# Reading an antibody interface with a Streptomyces ACT domain-containing protein

The target, an ACT domain-containing protein from Streptomyces (possibly one domain of it): MTPAPLPAARLTVTLRDTREGLGRVVSTLRSVPVRELTYKVAADARAVAEIVLAPADAPRARHRLNRMVDVLAVTESAAPTP

The starting antibody Fv: VH: QVQLVQSGAEVKKPGASVKVSCKASGYTFTDSSIEWVRQAPRQGLEWMGEIKSRDGKTRLNQKFKDRVTMTRDTSTSTVYMELSSLRSEDTAVYYCARIDVERITDYWGQGTLVTVSS VL: DIVMTQTPLSLSVTPGQPASISCRSSQSQSDRSSGNLVYWYLHKPGQPPQLLIYEDSNRYSGVPDRFSGSGSGTDFTLKISRVEAEDVGVYYCMQWSPKQTTFGGGTKVEIK

Predicted starting complex, target first:
């Protein structure tokens, strides 16, 4: 019998990439339990962060990310259950 | 140390405009936003808007959207708030504030009294 | 528009006694992406506002531990376990959302 997967939420953050973009995302999410973080730099000085965390932590994480000076958009989806 | 220093008190007539400055020091100016909050006599705090120092984008209180303009000058680390078509009810102390949720810091200017009277 | 309603409008407290201030949001942030996260400010005469509590319950640096914040949903509370003379002023709750920032109407705290 396979244990049920943990519920998850996924935040997708589009931000203007500066030299410190990844570091600022990490600092902004301090004390928030993050399960996964993916950070990809794109052309035109943009970056996309994908953040996976417990659904209960998503409101606080989204609140902080939306207030970052370099963040352009934050969207949320439920991570699919296997 | 972070400092926000605002321009001095102003007296204006109804229908005029006022431009209040807020000069930042002690941090990298483009790393945060500046918010403007006012307090009229015997009233509470009222948010007017926010400007992002890096790109100049704003969020404005709908109440003031047609009368307020916020700008910044990165070369002098200064933010400006201009309120036009002044009315007597615009008499207030105007504050600028830097709020940094990343570092959990909160700094305010000293306030600028704007008096609108005939 | 999000309205933050504070009660009471004023509070007269004997020194050393507790005080409690309530703030209600007209809209739950939990069904939006940002959540209901409330900030508490103290505005003393002749000074700019100063932050006491951020994100519901976290004390800002230098704020005495007699200040505590709590709440969920649309209802939030600031408590002062033992009011001191230096605590006199007007207390404001505040919410931030991508659309707007909103302050409560304020609660004046006095020593009697």
């Amino acid at each position: 019998m396979t244990p049920a997967p943990l519920p998850a939420a996924r935040l997708t953050v589009t931000l203007r990439d500066t030299r410190e973009g990844l570091g600022r995302v990490v600092s902004t999410l301090r004390s928030v339990p993050v399960r996964e973080l993916t950070y990809k730099v794109a052309a035109d000085a943009r970056a996309v962060a994908e953040i996976v965390l417990a659904p209960a932590d998503a409101p606080r994480a989204r609140h902080r990310l939306n207030r970052m000076v370099d963040v352009l958009a934050v969207t949320e989806s439920a991570a699919p259950t296997p | 140390q972070v400092q926000l220093v605002q321009s001095g008190a102003e007296v204006k007539k109804p229908g005029a405009s006022v431009k209040v400055s807020c000069k930042a020091s002690g941090y990298t100016f483009t790393d945060s936003s500046i918010e403007w909050v006012r307090q009229a006599p015997r009233q509470g705090l009222e948010w007017m808007g926010e400007i992002k120092s890096r790109d100049g984008k704003t969020r404005l209180n709908q109440k003031f959207k047609d009368r307020v303009t916020m700008t910044r000058d990165t070369s002098t680390s200064t933010v400006y708030m201009e309120l036009s078509s002044l009315r007597s009810e615009d008499t207030a102390v105007y504050y600028c504030a830097r709020i940094d949720v990343e570092r959990i810091t909160d700094y305010w200017g000293q306030g600028t009294l704007v008096t609108v009277s005939s | 528009d999000i309205v933050m309603t504070q009660t009471p409008l004023s509070l007269s407290v004997t020194p050393g006694q507790p005080a409690s201030i309530s703030c209600r949001s007209s809209q739950s942030q939990s069904d939006r992406s940002s959540g209901n996260l409330v900030y508490w400010y103290l505005h003393k005469p002749g000074q700019p506002p100063q932050l006491l509590i951020y994100e519901d319950s976290n004390r800002y640096s230098g704020v005495p531990d007699r200040f505590s914040g709590s709440g969920s949903g649309t209802d939030f509370t600031l408590k002062i376990s033992r009011v001191e003379a230096e605590d006199v002023g007007v207390y404001y709750c505040m919410q931030w959302s991508p659309k707007q920032t909103t302050f409560g109407g304020g609660t004046k705290v006095e020593i009697k």

The site is rich in arginine. It spans helical residues from Glu20 to Thr28 and from Pro59 to Arg67, the strand residue Arg16, and loop residues including Arg30 and Met68 to Val71.

Antibody residues are marked HC (heavy chain) or LC (light chain), and unmarked residues belong to the target. Numbering is sequential along each chain. All structures and binding effects are computed, not measured. Each mutant is built on the current lead, initially the starting Fv.

## HC p.Arg103Asn

Problem: In CDR-H3, HC Arg103 lies near the similarly charged Arg24. Does asparagine weaken or strengthen predicted binding?

Solution: Weakens. HC Asn103 hydrogen-bonds to Arg64, Arg67 and Met68, but the HC Glu35 salt bridge to Arg67 disappears, along with packing by HC Val101 on Arg67 and HC Glu102 on Arg24. These losses probably outweigh the gains.

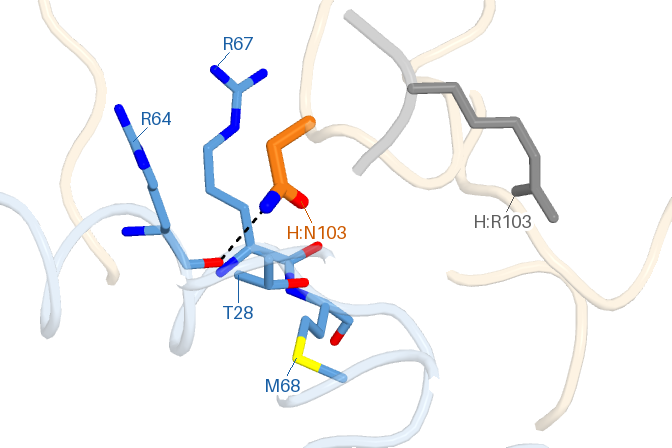
HC p.Arg103Asn, with the old side chain in gray overlaid on the new pose, the new one in orange, and target Arg64, Arg67 and Met68 in blue. Here and below, any dashes link polar atoms that lie close in one sampled model; only those that persist from model to model count as bonds in the text.

## HC p.Ile104Trp

Problem: HC Ile104 in CDR-H3 grazes Arg30. Describe how the tryptophan mutant is predicted to bind compared with the current lead.

Solution: About as well. The ring rests against Arg30 while LC Glu55 stops packing on His63, possibly an even trade.

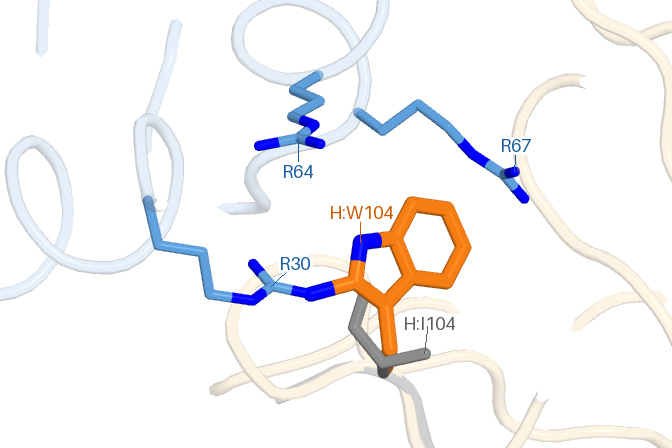
HC p.Ile104Trp with target Arg30, Arg64 and Arg67.

## HC p.Asp55Ser

Problem: HC Asp55 in CDR-H2 forms a salt bridge with Arg16. Does serine improve recognition of the target?

Solution: No; predicted recognition is essentially unaffected. Serine makes no lasting contact, but HC Lys52 gains a hydrogen bond to the Met68 backbone, which may compensate.

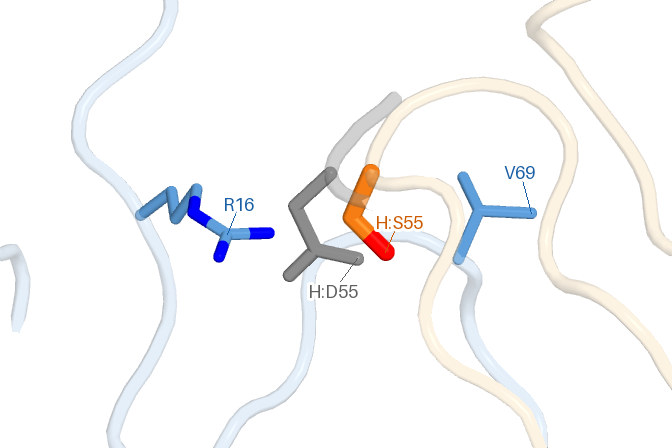
HC p.Asp55Ser with target Arg16 and Val69.

## LC p.Ser33Tyr

Problem: LC Ser33 in CDR-L1 shares a backbone hydrogen bond with Arg62. What does tyrosine do to predicted affinity?

Solution: Reduces it. The mutant cannot be placed reliably on the target, so its contacts offer no explanation. The ring may simply be too bulky here.

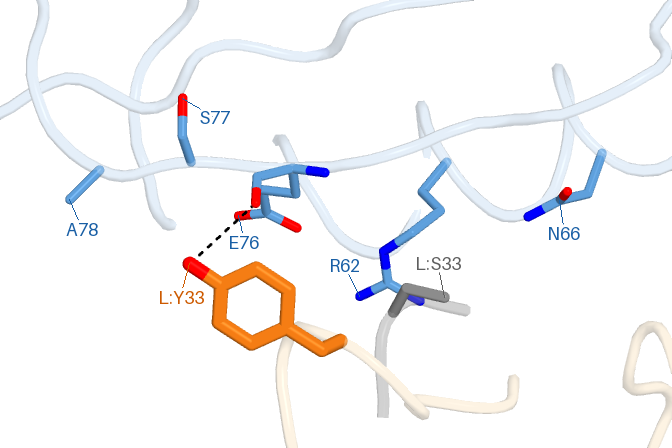
LC p.Ser33Tyr with target Arg62, Asn66 and Glu76.

## LC p.Leu37Phe

Problem: LC Leu37 in CDR-L1 lies against Arg60 and His63. How should the phenylalanine mutant rank against the current lead in predicted binding?

Solution: Above it, so it becomes the current lead. Phenylalanine keeps both contacts and adds Pro59. Its broad, nonpolar face probably covers this stretch of helix better.

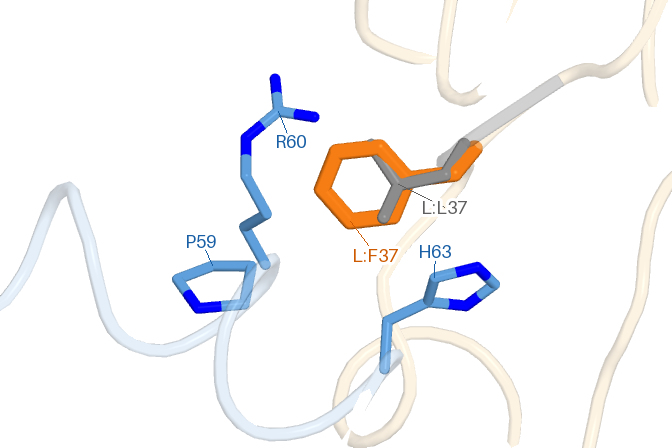
LC p.Leu37Phe with target Pro59, Arg60 and His63.

## HC p.Thr28Lys

Problem: HC Thr28 in CDR-H1 has no consistent target partner. Does lysine weaken or strengthen predicted binding?

Solution: Neither; it holds steady. Lysine finds no partner either, which probably explains the lack of effect, and threonine stays.

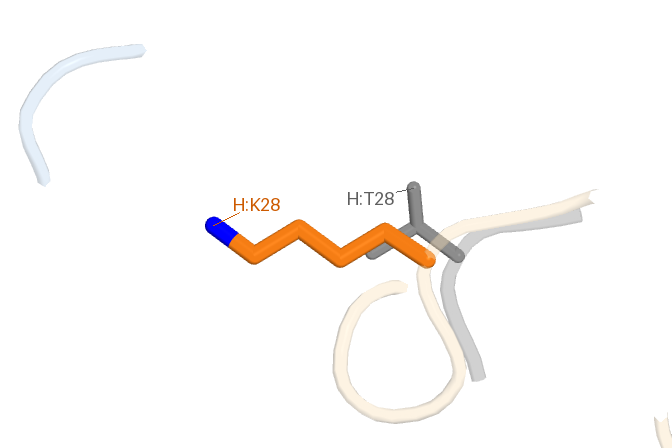
HC p.Thr28Lys, with no target residue near enough to draw.

## HC p.Arg103Gly and LC p.Phe37Met

Problem: HC Arg103 now has no stable target contact, while LC Phe37 covers Pro59, Arg60 and His63. Describe how the mutant with glycine and methionine, respectively, compares with the current lead.

Solution: It is predicted to bind more weakly. Methionine keeps the same partners, and glycine gains a backbone hydrogen bond to Arg67. However, HC Val101 leaves Arg67, and HC Glu102 loses its packing and salt bridge with Arg24. The resemblance to HC p.Arg103Asn suggests a disturbed CDR-H3, though either substitution could be responsible.

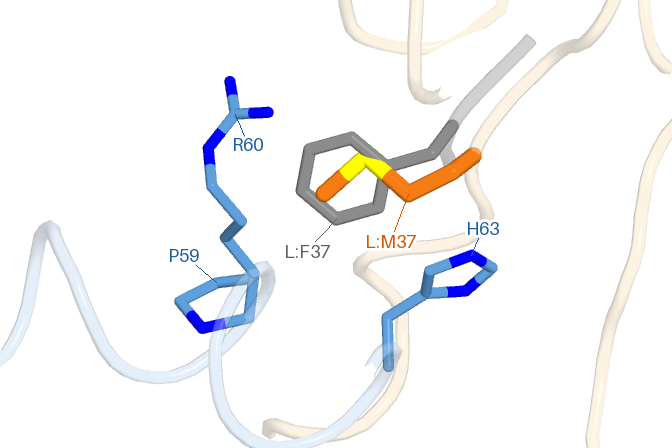
LC p.Phe37Met with target Pro59, Arg60 and His63.

## LC p.Ser33Asn

Problem: LC Ser33 still has its backbone hydrogen bond to Arg62. Does asparagine improve recognition?

Solution: No; predicted recognition is much the same. Asparagine only brushes Pro59 and Arg62, suggesting that the bond is dispensable and a modest side chain is tolerated.

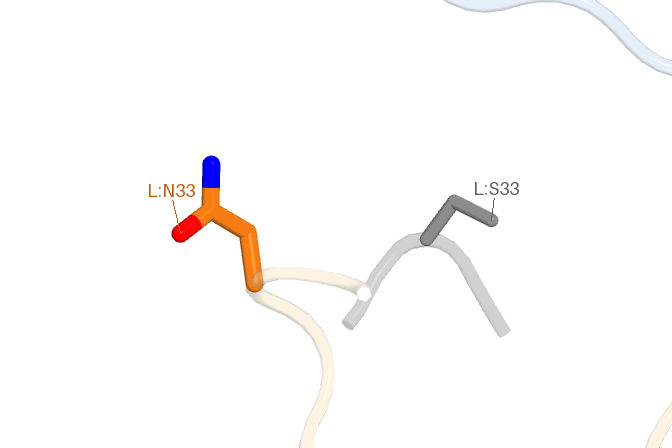
LC p.Ser33Asn, with the old binder overlaid on the new pose and no target residue close enough to draw.

## HC p.Thr28Lys and HC p.Ile104Met

Problem: HC Thr28 lacks a steady partner, and HC Ile104 just reaches Arg30. What do lysine and methionine together do to predicted affinity?

Solution: They raise it, and both join the current lead. HC Lys28 skims Glu20 and HC Met104 skims Arg30, contacts too slight to explain the gain. Lysine alone makes no difference, so methionine may help either by itself or in combination with it.

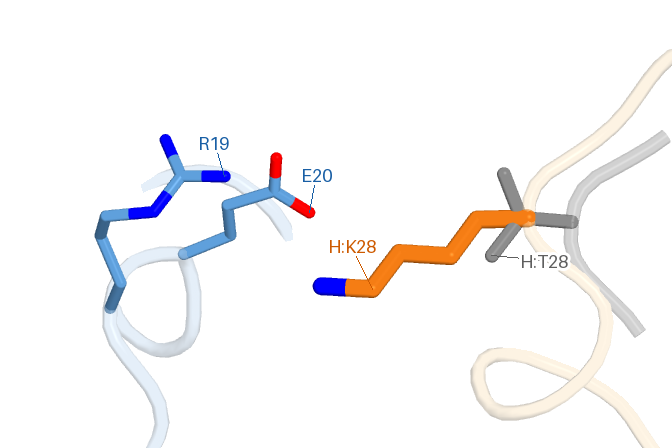
HC p.Thr28Lys with target Arg19 and Glu20.

## HC p.Glu102Leu and LC p.Phe37His

Problem: HC Glu102 in CDR-H3 pairs with Arg24, touches Ser27 and shares a backbone hydrogen bond with Arg30. LC Phe37 rests on Pro59, Arg60 and His63. How should the mutant with leucine and histidine rank in predicted binding?

Solution: Far below the current lead. No dependable pose emerges. Removing a charge partner for Arg24 and making the ring more polar could each be costly, but their effects cannot be separated.

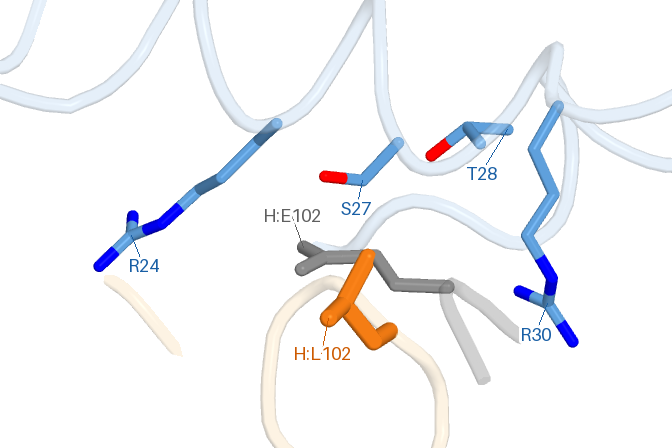
HC p.Glu102Leu with target Arg24, Ser27, Thr28 and Arg30.

## LC p.Phe37Tyr and LC p.Trp96Glu

Problem: LC Phe37 covers Pro59, Arg60 and His63, while LC Trp96 in CDR-L3 covers His63, Asn66 and Arg67. Do tyrosine and glutamate weaken or strengthen predicted binding?

Solution: They weaken it greatly. The antibody shifts, placing tyrosine against Ser31, Arg60 and Arg64. Glutamate hydrogen-bonds to His63 and forms salt bridges with Arg64 and Arg67, while HC Glu35 loses its bridge to Arg67. New charge pairs apparently cannot replace the original fit, although neither substitution can be blamed alone.

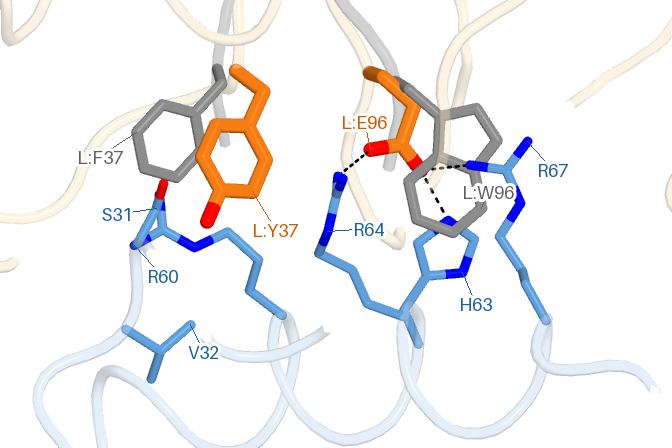
LC p.Phe37Tyr and LC p.Trp96Glu with target Ser31, Arg60, His63, Arg64 and Arg67, the old binder overlaid on the new pose.

## LC p.Trp96Gln

Problem: LC Trp96 lies across His63, Asn66 and Arg67. Describe how the glutamine mutant compares with the current lead.

Solution: It is expected to bind more weakly. Glutamine hydrogen-bonds to Arg67 but gives up the ring's packing, and HC Asp31 loses a backbone hydrogen bond to Arg24. Despite new packing elsewhere, the large aromatic surface seems hard to replace.

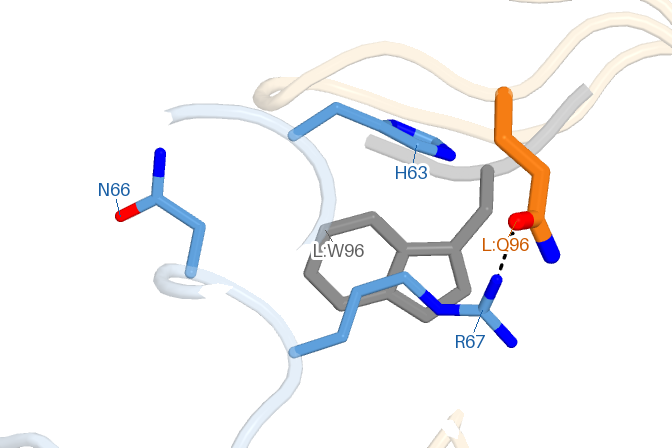
LC p.Trp96Gln with target His63, Asn66 and Arg67.

## LC p.Glu55Gln

Problem: LC Glu55 in CDR-L2 touches His63 and forms salt bridges with Arg60 and Arg64. Does glutamine improve recognition?

Solution: No, predicted recognition worsens sharply. Glutamine still meets His63 and hydrogen-bonds to Arg64, but the salt bridges are gone. Because the two side chains are almost the same size, the missing negative charge is the likely cause.

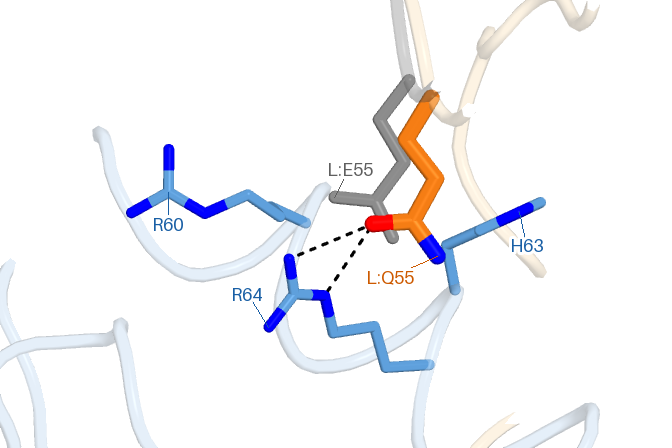
LC p.Glu55Gln with target Arg60, His63 and Arg64.

## LC p.Tyr39Trp

Problem: LC Tyr39 in CDR-L1 sits against His63 and hydrogen-bonds to it and to Arg67. What does tryptophan do to predicted affinity?

Solution: Reduces it. Tryptophan packs against Arg67 and HC Met104 reaches Arg64, but the hydrogen bonds vanish. A larger ring probably cannot stand in for tyrosine's well-placed hydroxyl.

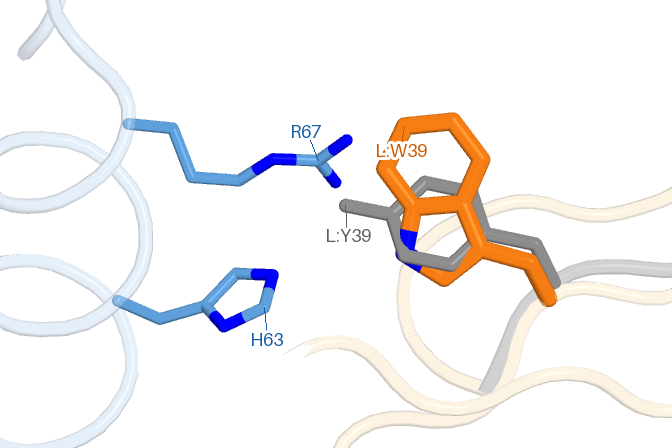
LC p.Tyr39Trp with target His63 and Arg67.

## HC p.Ile99Phe

Problem: HC Ile99 in CDR-H3 makes only glancing contact with Arg67. How should the phenylalanine mutant rank in predicted binding?

Solution: Above the current lead, which it replaces. The ring settles against Arg67, while HC Val101 gains packing on Thr28 and HC Met104 on Arg64. Aromatic faces suit arginine's flat charged group, and the whole loop may fit more snugly.

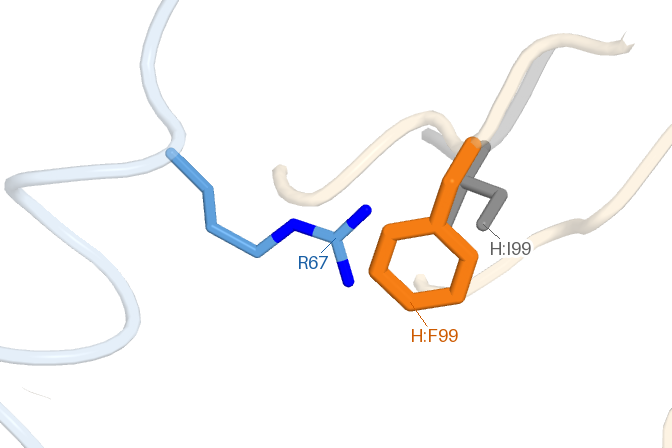
HC p.Ile99Phe with target Arg67.

## LC p.Ser34Trp

Problem: LC Ser34 in CDR-L1 lightly touches Arg62 and Asn66. Does tryptophan weaken or strengthen predicted binding?

Solution: Neither; it is steady. Tryptophan adds packing on Asn66 and a backbone hydrogen bond to His63. The contacts do not explain why this brings no gain.

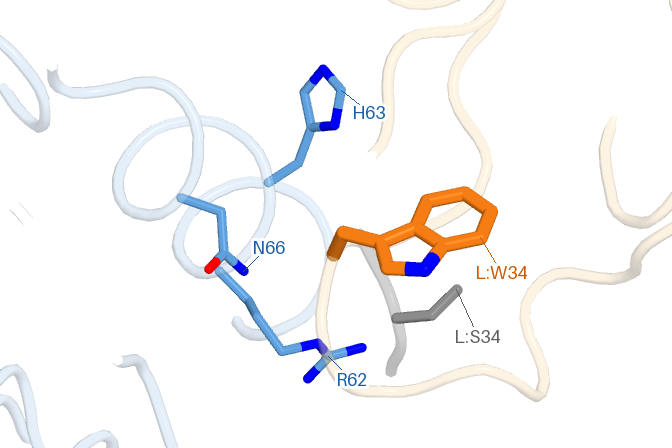
LC p.Ser34Trp with target Arg62, His63 and Asn66.

## LC p.Ser34Thr

Problem: LC Ser34 remains at the fringe of Arg62 and Asn66. Describe how the threonine mutant compares with the current lead.

Solution: It is predicted to bind about as well. Threonine merely grazes Pro59 and Arg62, consistent with a tolerant position at the interface's edge.

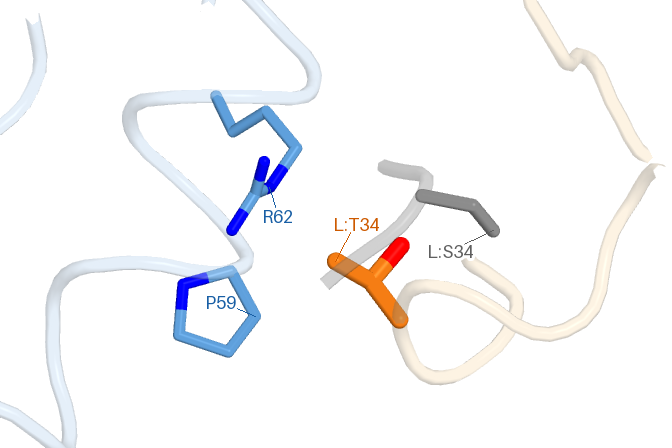
LC p.Ser34Thr with target Pro59 and Arg62, the old binder overlaid on the new pose.

## The resulting design

The best design overall: VH: QVQLVQSGAEVKKPGASVKVSCKASGYKFTDSSIEWVRQAPRQGLEWMGEIKSRDGKTRLNQKFKDRVTMTRDTSTSTVYMELSSLRSEDTAVYYCARFDVERMTDYWGQGTLVTVSS VL: DIVMTQTPLSLSVTPGQPASISCRSSQSQSDRSSGNFVYWYLHKPGQPPQLLIYEDSNRYSGVPDRFSGSGSGTDFTLKISRVEAEDVGVYYCMQWSPKQTTFGGGTKVEIK

It carries LC p.Leu37Phe, HC p.Thr28Lys, HC p.Ile104Met and HC p.Ile99Phe, and is predicted to bind far better than the start. In its confidently modelled interface, HC Lys28 forms a salt bridge with Glu20.

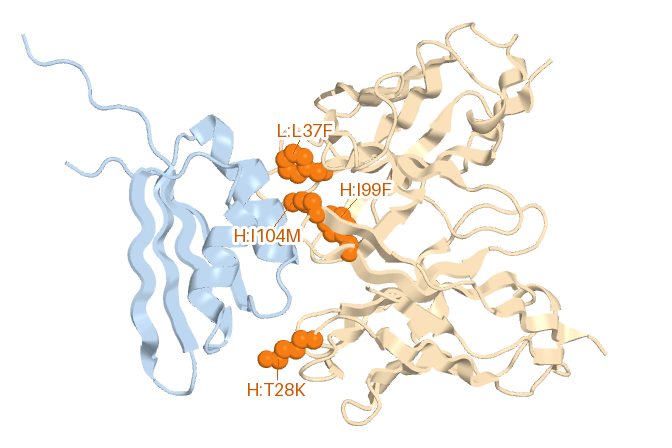
The final complex, with the target pale blue, the antibody pale orange and the substituted side chains as orange spheres.

## What this target wants

The predictions favor acidic side chains facing the target's arginines. The clearest case is LC Glu55, between Arg60 and Arg64. HC Asp31 and HC Glu102 also pair with Arg24, and HC Glu35 with Arg67, though none is tested alone. The bridge from HC Asp55 to Arg16 appears expendable.

They also favor aromatic cover along the helix from Pro59 to Arg67: phenylalanine at LC 37 and HC 99, tryptophan at LC 96, and hydrogen-bonding tyrosine at LC 39. HC Lys28 and HC Met104 are favored together.

They argue against neutralizing LC Glu55, trading LC Trp96 for a polar residue, enlarging LC Tyr39 or putting tyrosine at LC 33. Shortening HC Arg103 also looks risky, perhaps because it helps its CDR-H3 neighbors stay against the target.